# Sequence changes in a minibinder against adenylate kinase

The target is adenylate kinase from the Parcubacteria group.

Target sequence: MRNFIIFGPPGAGKGTQAQKIANEFNLHHLSTGALLREEISRQTEIGQKVQKIMDQGGLVDDSIVNAIVKDKITQNSQGDGFIFDGYPRTMAQAKNLDALLTAKALPLVLNLEVEEKELMERLKLRGQESGRSDDNEKTVKNRLRLYSEQTRPLLDFYARQKRLISVNGQGTIEEVFQLLRNQIK

Starting binder sequence: QGLTEAEADALVDELMSLLFAAMESGDEAEFRRTLGEVSRAARRELDPEHQDEIYEHIMEIQASLAQ

The predicted pose of the binder on its target:
């Protein structure tokens, strides 16, 4: 069993890279957004709770997210592994994930690095094609700041454990995938 | 529902702009109201792929607020 976590800022193509890695190495792609949507659309007990919380403007705490992730790991425990996309996002989640896995199965962390200027250009171009206003720049800067502040302690945590591999996320989808693939072997 | 890919992308961007603006205002009640509206609108108007994107962004914001 080989497990991975992928990090990348908005606009880096993180989800596309995660899916390509999952396909290449026969992994389950665990996307937090998709997990929440599936629970809600199926109206599971957890899905009903999450829907009510979010519809009322509440926060979905770590215990709920950790439970959903644990269930998916348990349901697929006989596979070749997972690539985690959007989880962990907090230190509590990171520690929970490591506690669910054996020492040999602790995830290798793949970090896509893209310069802020290039991310701004990618996200602004997308907004212009969709007809969004010039106020897009402030929104994009805030998303990038939020991402950076959120991920910094996690990246430090994994780096101190020598589990972090950063790759240049600037380039075509295929170029970035080959860099990631080369690190995984 | 019947949105084109470009229309769905635009709606995602609009919903996220509203949520970030409410967050920056510092008004907690406005943020909670906006988050609820974004959650309901995404579920009502967007296909699964774009709903996944909205949920991912909401989780990013919630994790940052916990820090």
């Amino acid at each position: 069993m080989r497990n991975f976590i992928i990090f990348g800022p908005p606009g880096a193509g993180k989800g596309t890279q995660a899916q390509k890695i999952a396909n290449e190495f026969n992994l389950h792609h665990l996307s937090t957004g998709a997990l929440l949507r599936e629970e809600i659309s199926r109206q599971t007990e957890i899905g009903q709770k999450v829907q009510k919380i979010m519809d009322q403007g509440g926060l979905v705490d770590d215990s709920i997210v950790n439970a959903i992730v644990k269930d998916k790991i348990t349901q697929n425990s006989q596979g070749d592994g997972f690539i985690f996309d959007g989880y962990p996002r907090t230190m509590a989640q990171a520690k929970n994930l490591d506690a669910l896995l054996t020492a040999k199965a602790l995830p290798l962390v793949l970090n896509l690095e893209v310069e802020e200027k290039e991310l701004m250009e990618r996200l602004k171009l997308r907004g212009q094609e969709s007809g969004r206003s010039d106020d897009n720049e402030k929104t994009v800067k805030n998303r990038l700041r939020l991402y950076s502040e959120q991920t910094r302690p996690l990246l430090d945590f994994y780096a101190r454990q020598k589990r972090l591999i950063s790759v240049n996320g600037q380039g075509t989808i295929e170029e970035v995938f080959q860099l990631l693939r080369n690190q995984i072997k | 529902q019947g949105l084109t890919e470009a229309e769905a992308d635009a709606l995602v961007d609009e919903l996220m702009s509203l949520l970030f603006a409410a967050m920056e205002s510092g008004d907690e009640a406005e943020f909670r109201r906006t988050l609820g509206e974004v959650s309901r609108a995404a579920r009502r108007e967007l296909d699964p792929e774009h709903q996944d994107e909205i949920y991912e962004h909401i989780m990013e914001i919630q994790a940052s607020l916990a820090q």

All structures and effects on binding described here come from computation, and none has been measured experimentally.

## 1. Positions 36, 56, 57 and 60

G36H+E56N+H57F+E60G is predicted to weaken binding greatly. On the binder's second helix, His36 hydrogen-bonds to the backbone of target Asp55, but binder Ser39 and Arg40 lose their bonds to that residue, suggesting crowding. On the third helix, Asn56 trades a salt bridge with target Arg89 for hydrogen bonds, Gly60 no longer rests against Arg89, and Phe57 cannot keep the hydrogen bond to target Arg143. The starting design remains the template, the best design so far.

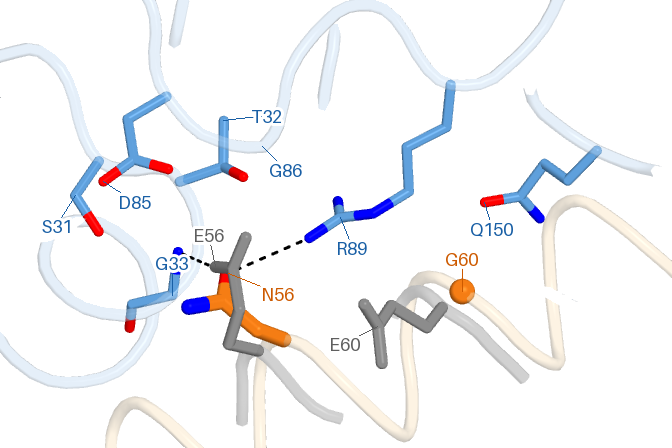
E56N and E60G near target Gly33, Arg89 and Gln150, with old side chains gray, new ones orange and target residues blue. In every panel, a dashed line is a polar contact in that particular model; some don't hold up in repeat predictions, and the text doesn't count them.

## 2. Positions 32, 48 and 56

R32M+P48I+E56Q is computed to be unfavorable and is set aside. Binder Met32 and Ile48 still touch target Gly57 and Arg37, respectively, but the hydrogen bonds at both sites disappear. Binder Gln56 bonds to target Ser31, Thr32 and Asp85, yet forfeits the Arg89 salt bridge. Neutral hydrogen bonds may be a poor substitute for that charge pair.

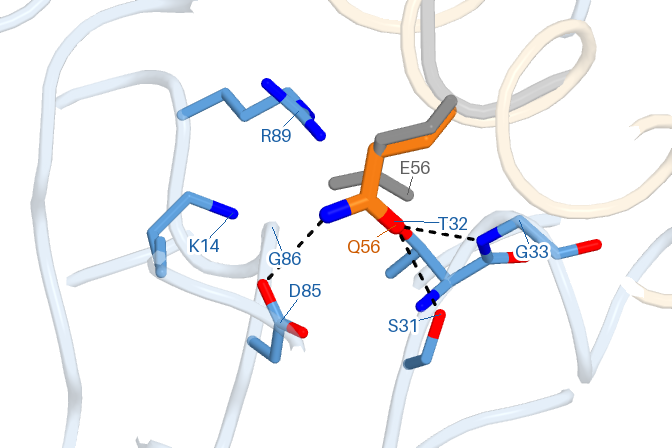
E56Q among target Ser31, Thr32, Asp85 and Arg89.

## 3. Positions 17, 35 and 56

S17E+L35G+E56D leaves predicted binding about the same, and the template stays. Binder Asp56 preserves the Arg89 salt bridge, while its shorter side chain avoids the close approach to target Asp85, another acid. On the first helix, Glu17 pairs with target Arg132, whereas on the second, Gly35 gives up most of leucine's contact with target Gly57. Gains and losses may cancel.

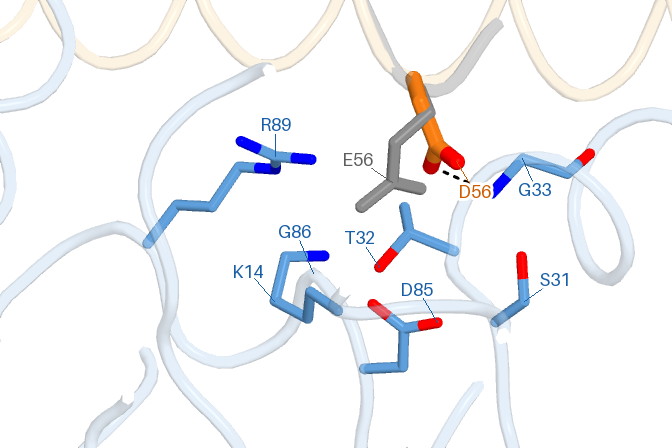
E56D near target Gly33, Asp85 and Arg89.

## 4. Positions 59, 60 and 67

With M59R+E60Y+Q67T, the binder is predicted to bind far more weakly, and the mutations are dropped. Binder Met59 lies against hydrophobic target Leu36 and Val60; arginine abandons them and brings positive charge near target Arg89. Binder Tyr60 spreads over target Leu146 and Tyr147 but removes an acid from this basic region, probably compounding the mismatch. Terminal Thr67 makes no lasting contact.

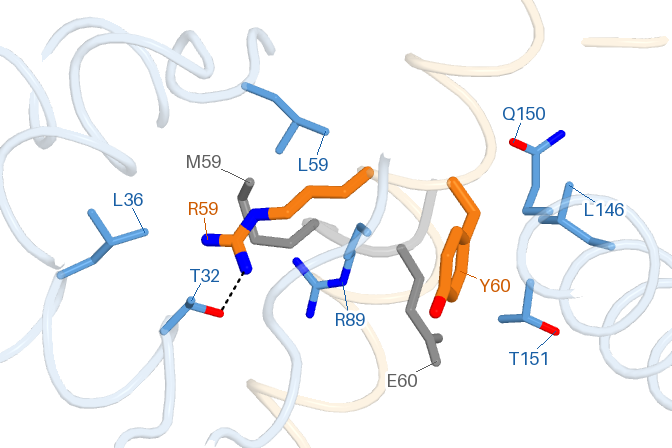
M59R and E60Y near target Leu36, Arg89, Leu146 and Gln150.

## 5. Positions 16, 20 and 66

M16Q+F20L+A66K is predicted to improve binding. On the first helix, Gln16 hydrogen-bonds to target Arg143 as binder His57 lets go of it, and the smaller Leu20 stays against target Asn142 and Arg143 while leaving Leu146. At the end of the third helix, Lys66 forms a salt bridge with target Asp62 and bonds to the Val60 backbone. Polar groups at two previously idle positions plausibly help, although no mutation is isolated. This variant becomes the template.

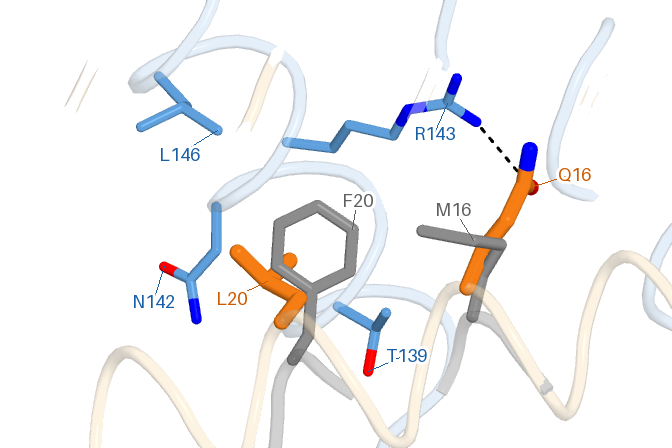
M16Q and F20L beside target Asn142, Arg143 and Leu146.

## 6. Positions 20, 35, 52 and 56

L20E+L35K+D52Y+E56N is computed to be highly unfavorable and is not retained. The variant cannot be placed reliably on the target, so its contacts are unknown. It puts charges in place of interfacial leucines and removes the acids that pair with target Arg37 and Arg89, any of which could contribute.

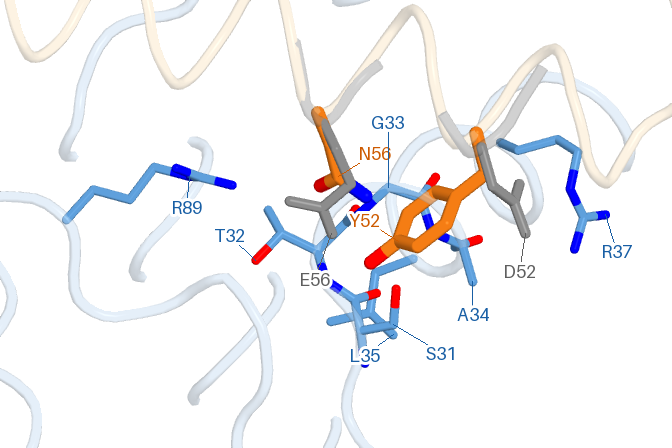
D52Y and E56N, laid onto the template's pose, near target Gly33, Arg37 and Arg89.

## 7. Positions 12, 17, 24 and 52

V12E+S17N+E24Q+D52L has little net effect on predicted binding, so the template stands. Binder Leu52 still covers target Gly33 and Ala34 but loses the Arg37 salt bridge, and Gln24 keeps its hydrogen bond to target Asn142 while losing the pairing with Arg145. Binder Glu12 pairs with target Arg126 as Glu53 releases it, and Asn17 meets target Thr139. The lost salt bridges appear dispensable in this combination.

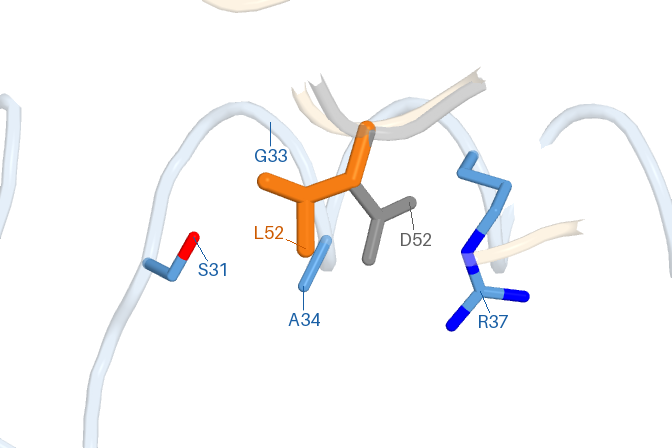
D52L beside target Gly33, Ala34 and Arg37.

## 8. Positions 17, 32 and 49

Predicted binding is essentially unchanged by S17A+R32K+E49P, which is not adopted. Binder Lys32 lies against target Gly57 as arginine does, Ala17 only grazes target Thr139, and position 49 stays clear of the target. Binder Asp13 loses its salt bridge to target Arg126 without evident cost.

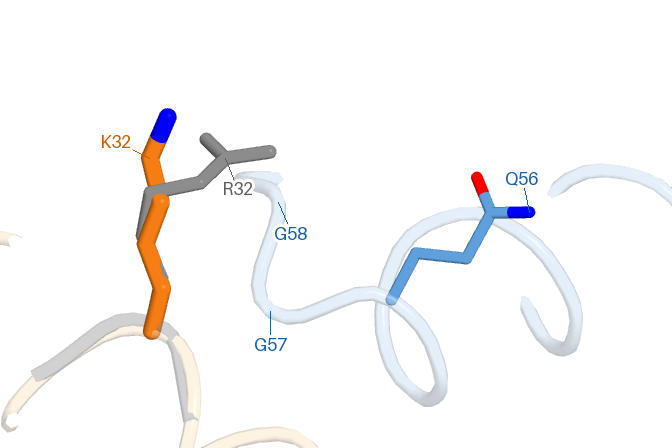
R32K next to target Gln56, Gly57 and Gly58.

## 9. Positions 13, 43, 48 and 51

D13K+R43H+P48D+Q51N is predicted to diminish binding and is discarded. Binder Lys13 faces target Arg126, turning attraction into likely repulsion. Binder His43 hydrogen-bonds to target Gln51 but loses the salt bridge with Asp55. Binder Asp48 gains a pairing with target Arg37, from which the shorter Asn51 largely withdraws, and this apparently fails to compensate.

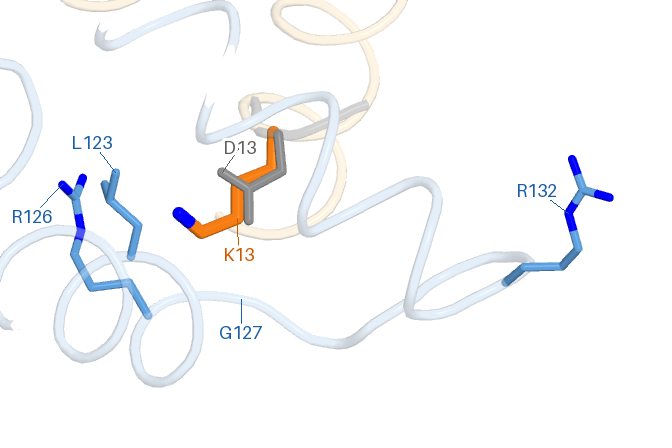
D13K near target Arg126 and Arg132.

## 10. Positions 20, 35, 48 and 62

L20V+L35T+P48Q+Q62W is predicted to impair binding severely, leaving the template in place. Binder Trp62 covers more of the target, from Met54 to Val60, but its backbone partner shifts from Val60 to Gly58. Binder Val20 loses target Arg143, Thr35 retreats from target Gly57, and Gln48 lacks the backbone bond to target Arg37. The branched valine and threonine also suit helices less well than leucine, which may add to the cost.

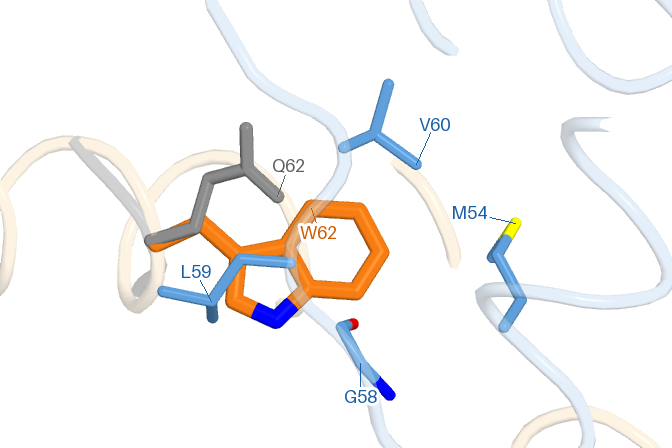
Q62W against target Met54, Gly58, Leu59 and Val60.

## 11. Positions 13, 23, 36 and 66

D13E+M23G+G36E+K66D is predicted to bind much more weakly and is not kept. Binder Asp66 places negative charge beside target Asp62, Glu13 loses the Arg126 salt bridge, and Gly23 leaves target Leu146 behind. Binder Glu36 presses against target Asp55, and the hydrogen bonds from binder Ser39 and Arg40 vanish as in round 1, although Arg40 gains a salt bridge. The repetition suggests little room at position 36.

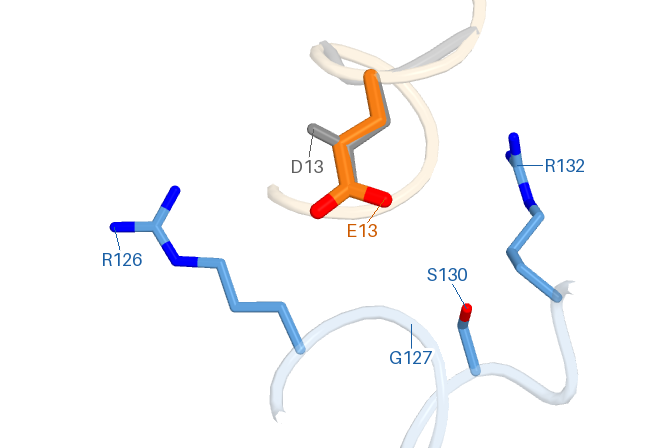
D13E near target Arg126, Ser130 and Arg132.

## 12. Positions 8, 61, 64 and 66

A8S+I61V+S64A+K66Q is computed to be roughly neutral, and the template is unchanged. Binder Ser8 is away from the interface, Val61 remains marginal, and Ala64 touches target Leu146 as serine does. Binder Gln66 gives up the bonds to target Val60 and Asp62, which argues against crediting Lys66 alone for round 5.

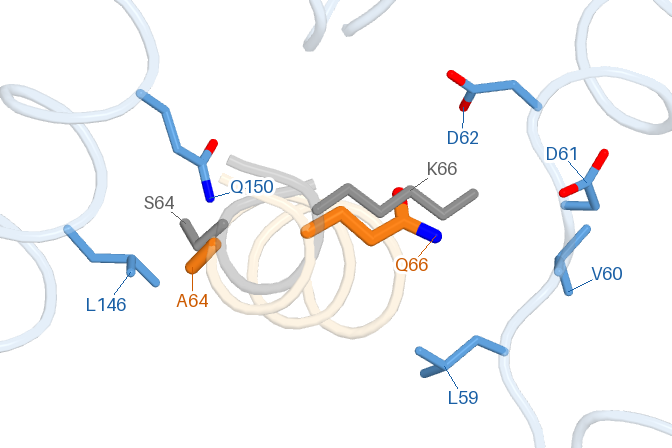
S64A and K66Q near target Leu146, Val60 and Asp62.

## 13. Positions 14, 32 and 60

E14Q+R32Y+E60D is predicted to weaken binding and is rejected. In this template, binder Glu60 pairs with target Arg143, touches Leu146 and bonds through its backbone to Gln150. Aspartate exchanges all of this for a salt bridge with target Arg89, so length may matter as well as charge. Binder Tyr32 reaches target Leu59 while binder Phe31 loses it, and Gln14 sheds only a faint contact with target Arg132.

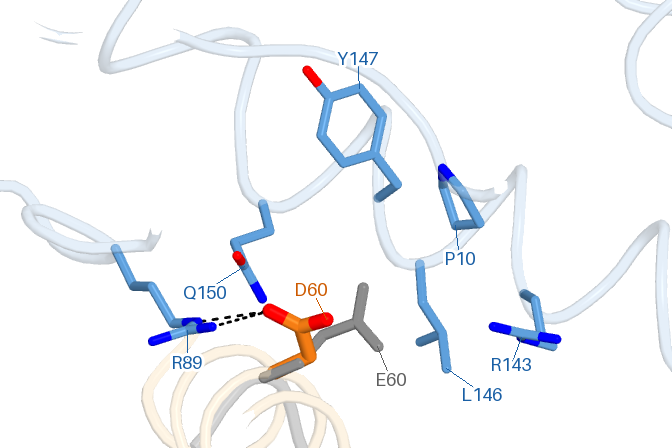
E60D among target Arg89, Arg143, Leu146 and Gln150.

## 14. Positions 17, 31, 32 and 56

S17A+F31Y+R32K+E56D is predicted to boost binding and becomes the template. Binder Asp56 loses contact with target Ser31, Thr32 and Gly33 but keeps the Arg89 salt bridge and avoids Asp85, possibly easing repulsion. Binder Tyr31 leaves target Leu59, which binder Lys66 now touches, while Ala17 and Lys32 behave like their predecessors. All but F31Y have appeared in neutral variants, and the contacts do not single out a cause.

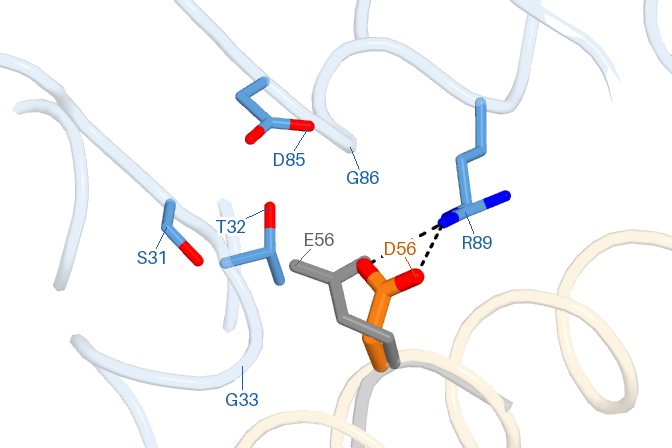
E56D near target Thr32, Gly33, Asp85 and Arg89.

## 15. Positions 43, 52, 55 and 60

R43Y+D52A+Y55S+E60K is predicted to diminish binding sharply and is not carried forward. No dependable binding arrangement emerges. In the template, binder Tyr55 lies against target Gly33, Leu36, Arg37, Ile40 and Met54, a surface that serine is too small to cover. The variant also removes the partners of target Asp55 and Arg37 and introduces lysine near target Arg89.

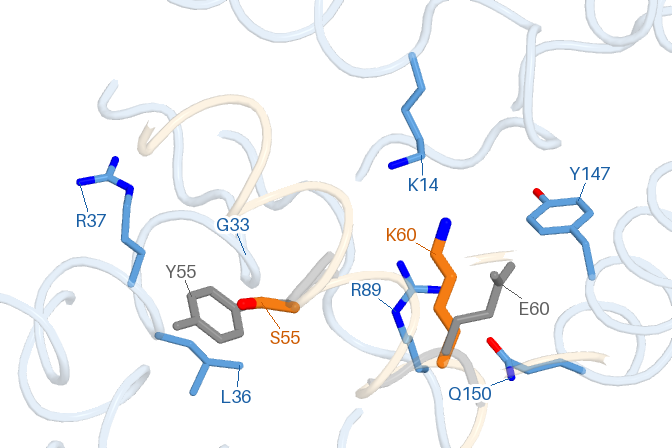
Y55S and E60K, laid onto the template's pose, near target Leu36, Arg37, Arg89 and Gln150.

## 16. Positions 17, 43 and 55

A17P+R43E+Y55P is computed to be very unfavorable, so the template holds. The placement of the binder is again uncertain. Prolines probably disrupt its first and third helices, the Tyr55 ring is gone, and Glu43 would confront target Asp55 with another acid.

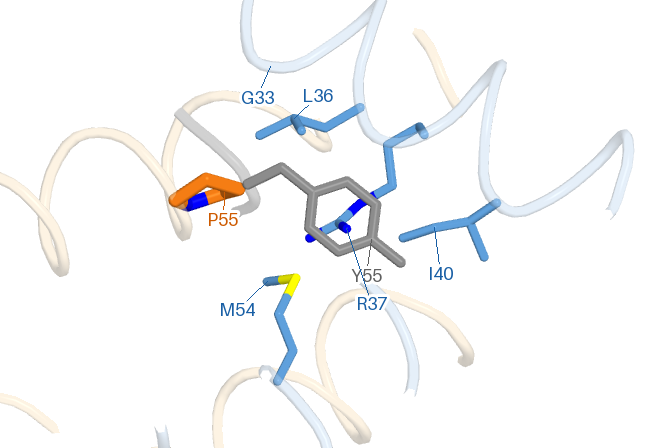
Y55P near target Leu36, Arg37, Ile40 and Met54.

## 17. Positions 23, 24, 35 and 67

M23I+E24D+L35Y+Q67Y is predicted to impair binding greatly and is set aside. Binder Tyr35 bonds to the backbone of target Gly58 while binder Gln62 loses that bond, suggesting competition. Binder Asp24 exchanges the salt bridge with target Arg145 for a hydrogen bond to Asn142, and Ile23 and Tyr67 lose slight contacts. These shifts do not fully explain so large an effect.

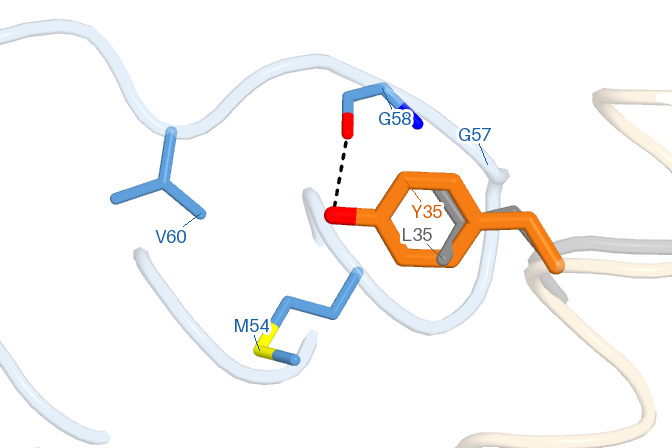
L35Y beside target Met54, Gly57 and Gly58.

## The best design and the target's preferences

The best design is the round 14 template, which carries M16Q+S17A+F20L+F31Y+R32K+E56D+A66K. It is predicted to bind more tightly than the starting design, with a confidently modelled interface.

Final binder sequence: QGLTEAEADALVDELQALLLAAMESGDEAEYKRTLGEVSRAARRELDPEHQDEIYDHIMEIQASLKQ

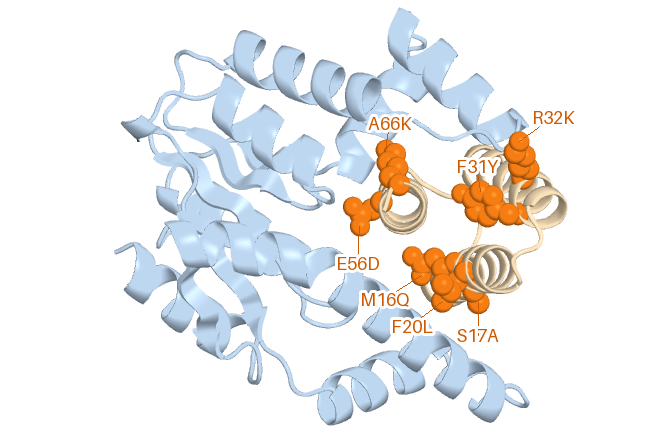
The final complex, with the target pale blue, the binder pale orange and the side chains that differ from the start as orange spheres.

Because mutations always come in groups, preferences at individual positions are inferences. The predictions favor a third helix with a large aromatic residue at 55 and a hydrophobic one at 59, together covering target Leu36, Ile40, Met54 and Val60. Around them, they favor an acid at 56 for target Arg89, with aspartate avoiding Asp85, glutamate at 60, and glutamine at 62 for the Gly58 and Val60 backbone. Lysine at 66 complements target Asp62, although glutamine is tolerated.

On the second helix, the predictions favor glycine at 36, with Ser39, Arg40 and Arg43 engaging target Asp55. On the first, they favor aspartate at 13 facing target Arg126, with glutamine at 16 and leucine at 20 against target Arg143. Binder positions 8, 17 and 49 appear more permissive.

The changes to avoid are positive charge near target Arg89 or Arg126, negative charge near target Asp55 or Asp62, bulk at binder position 36, loss of the ring at 55, and proline in the middle of a helix.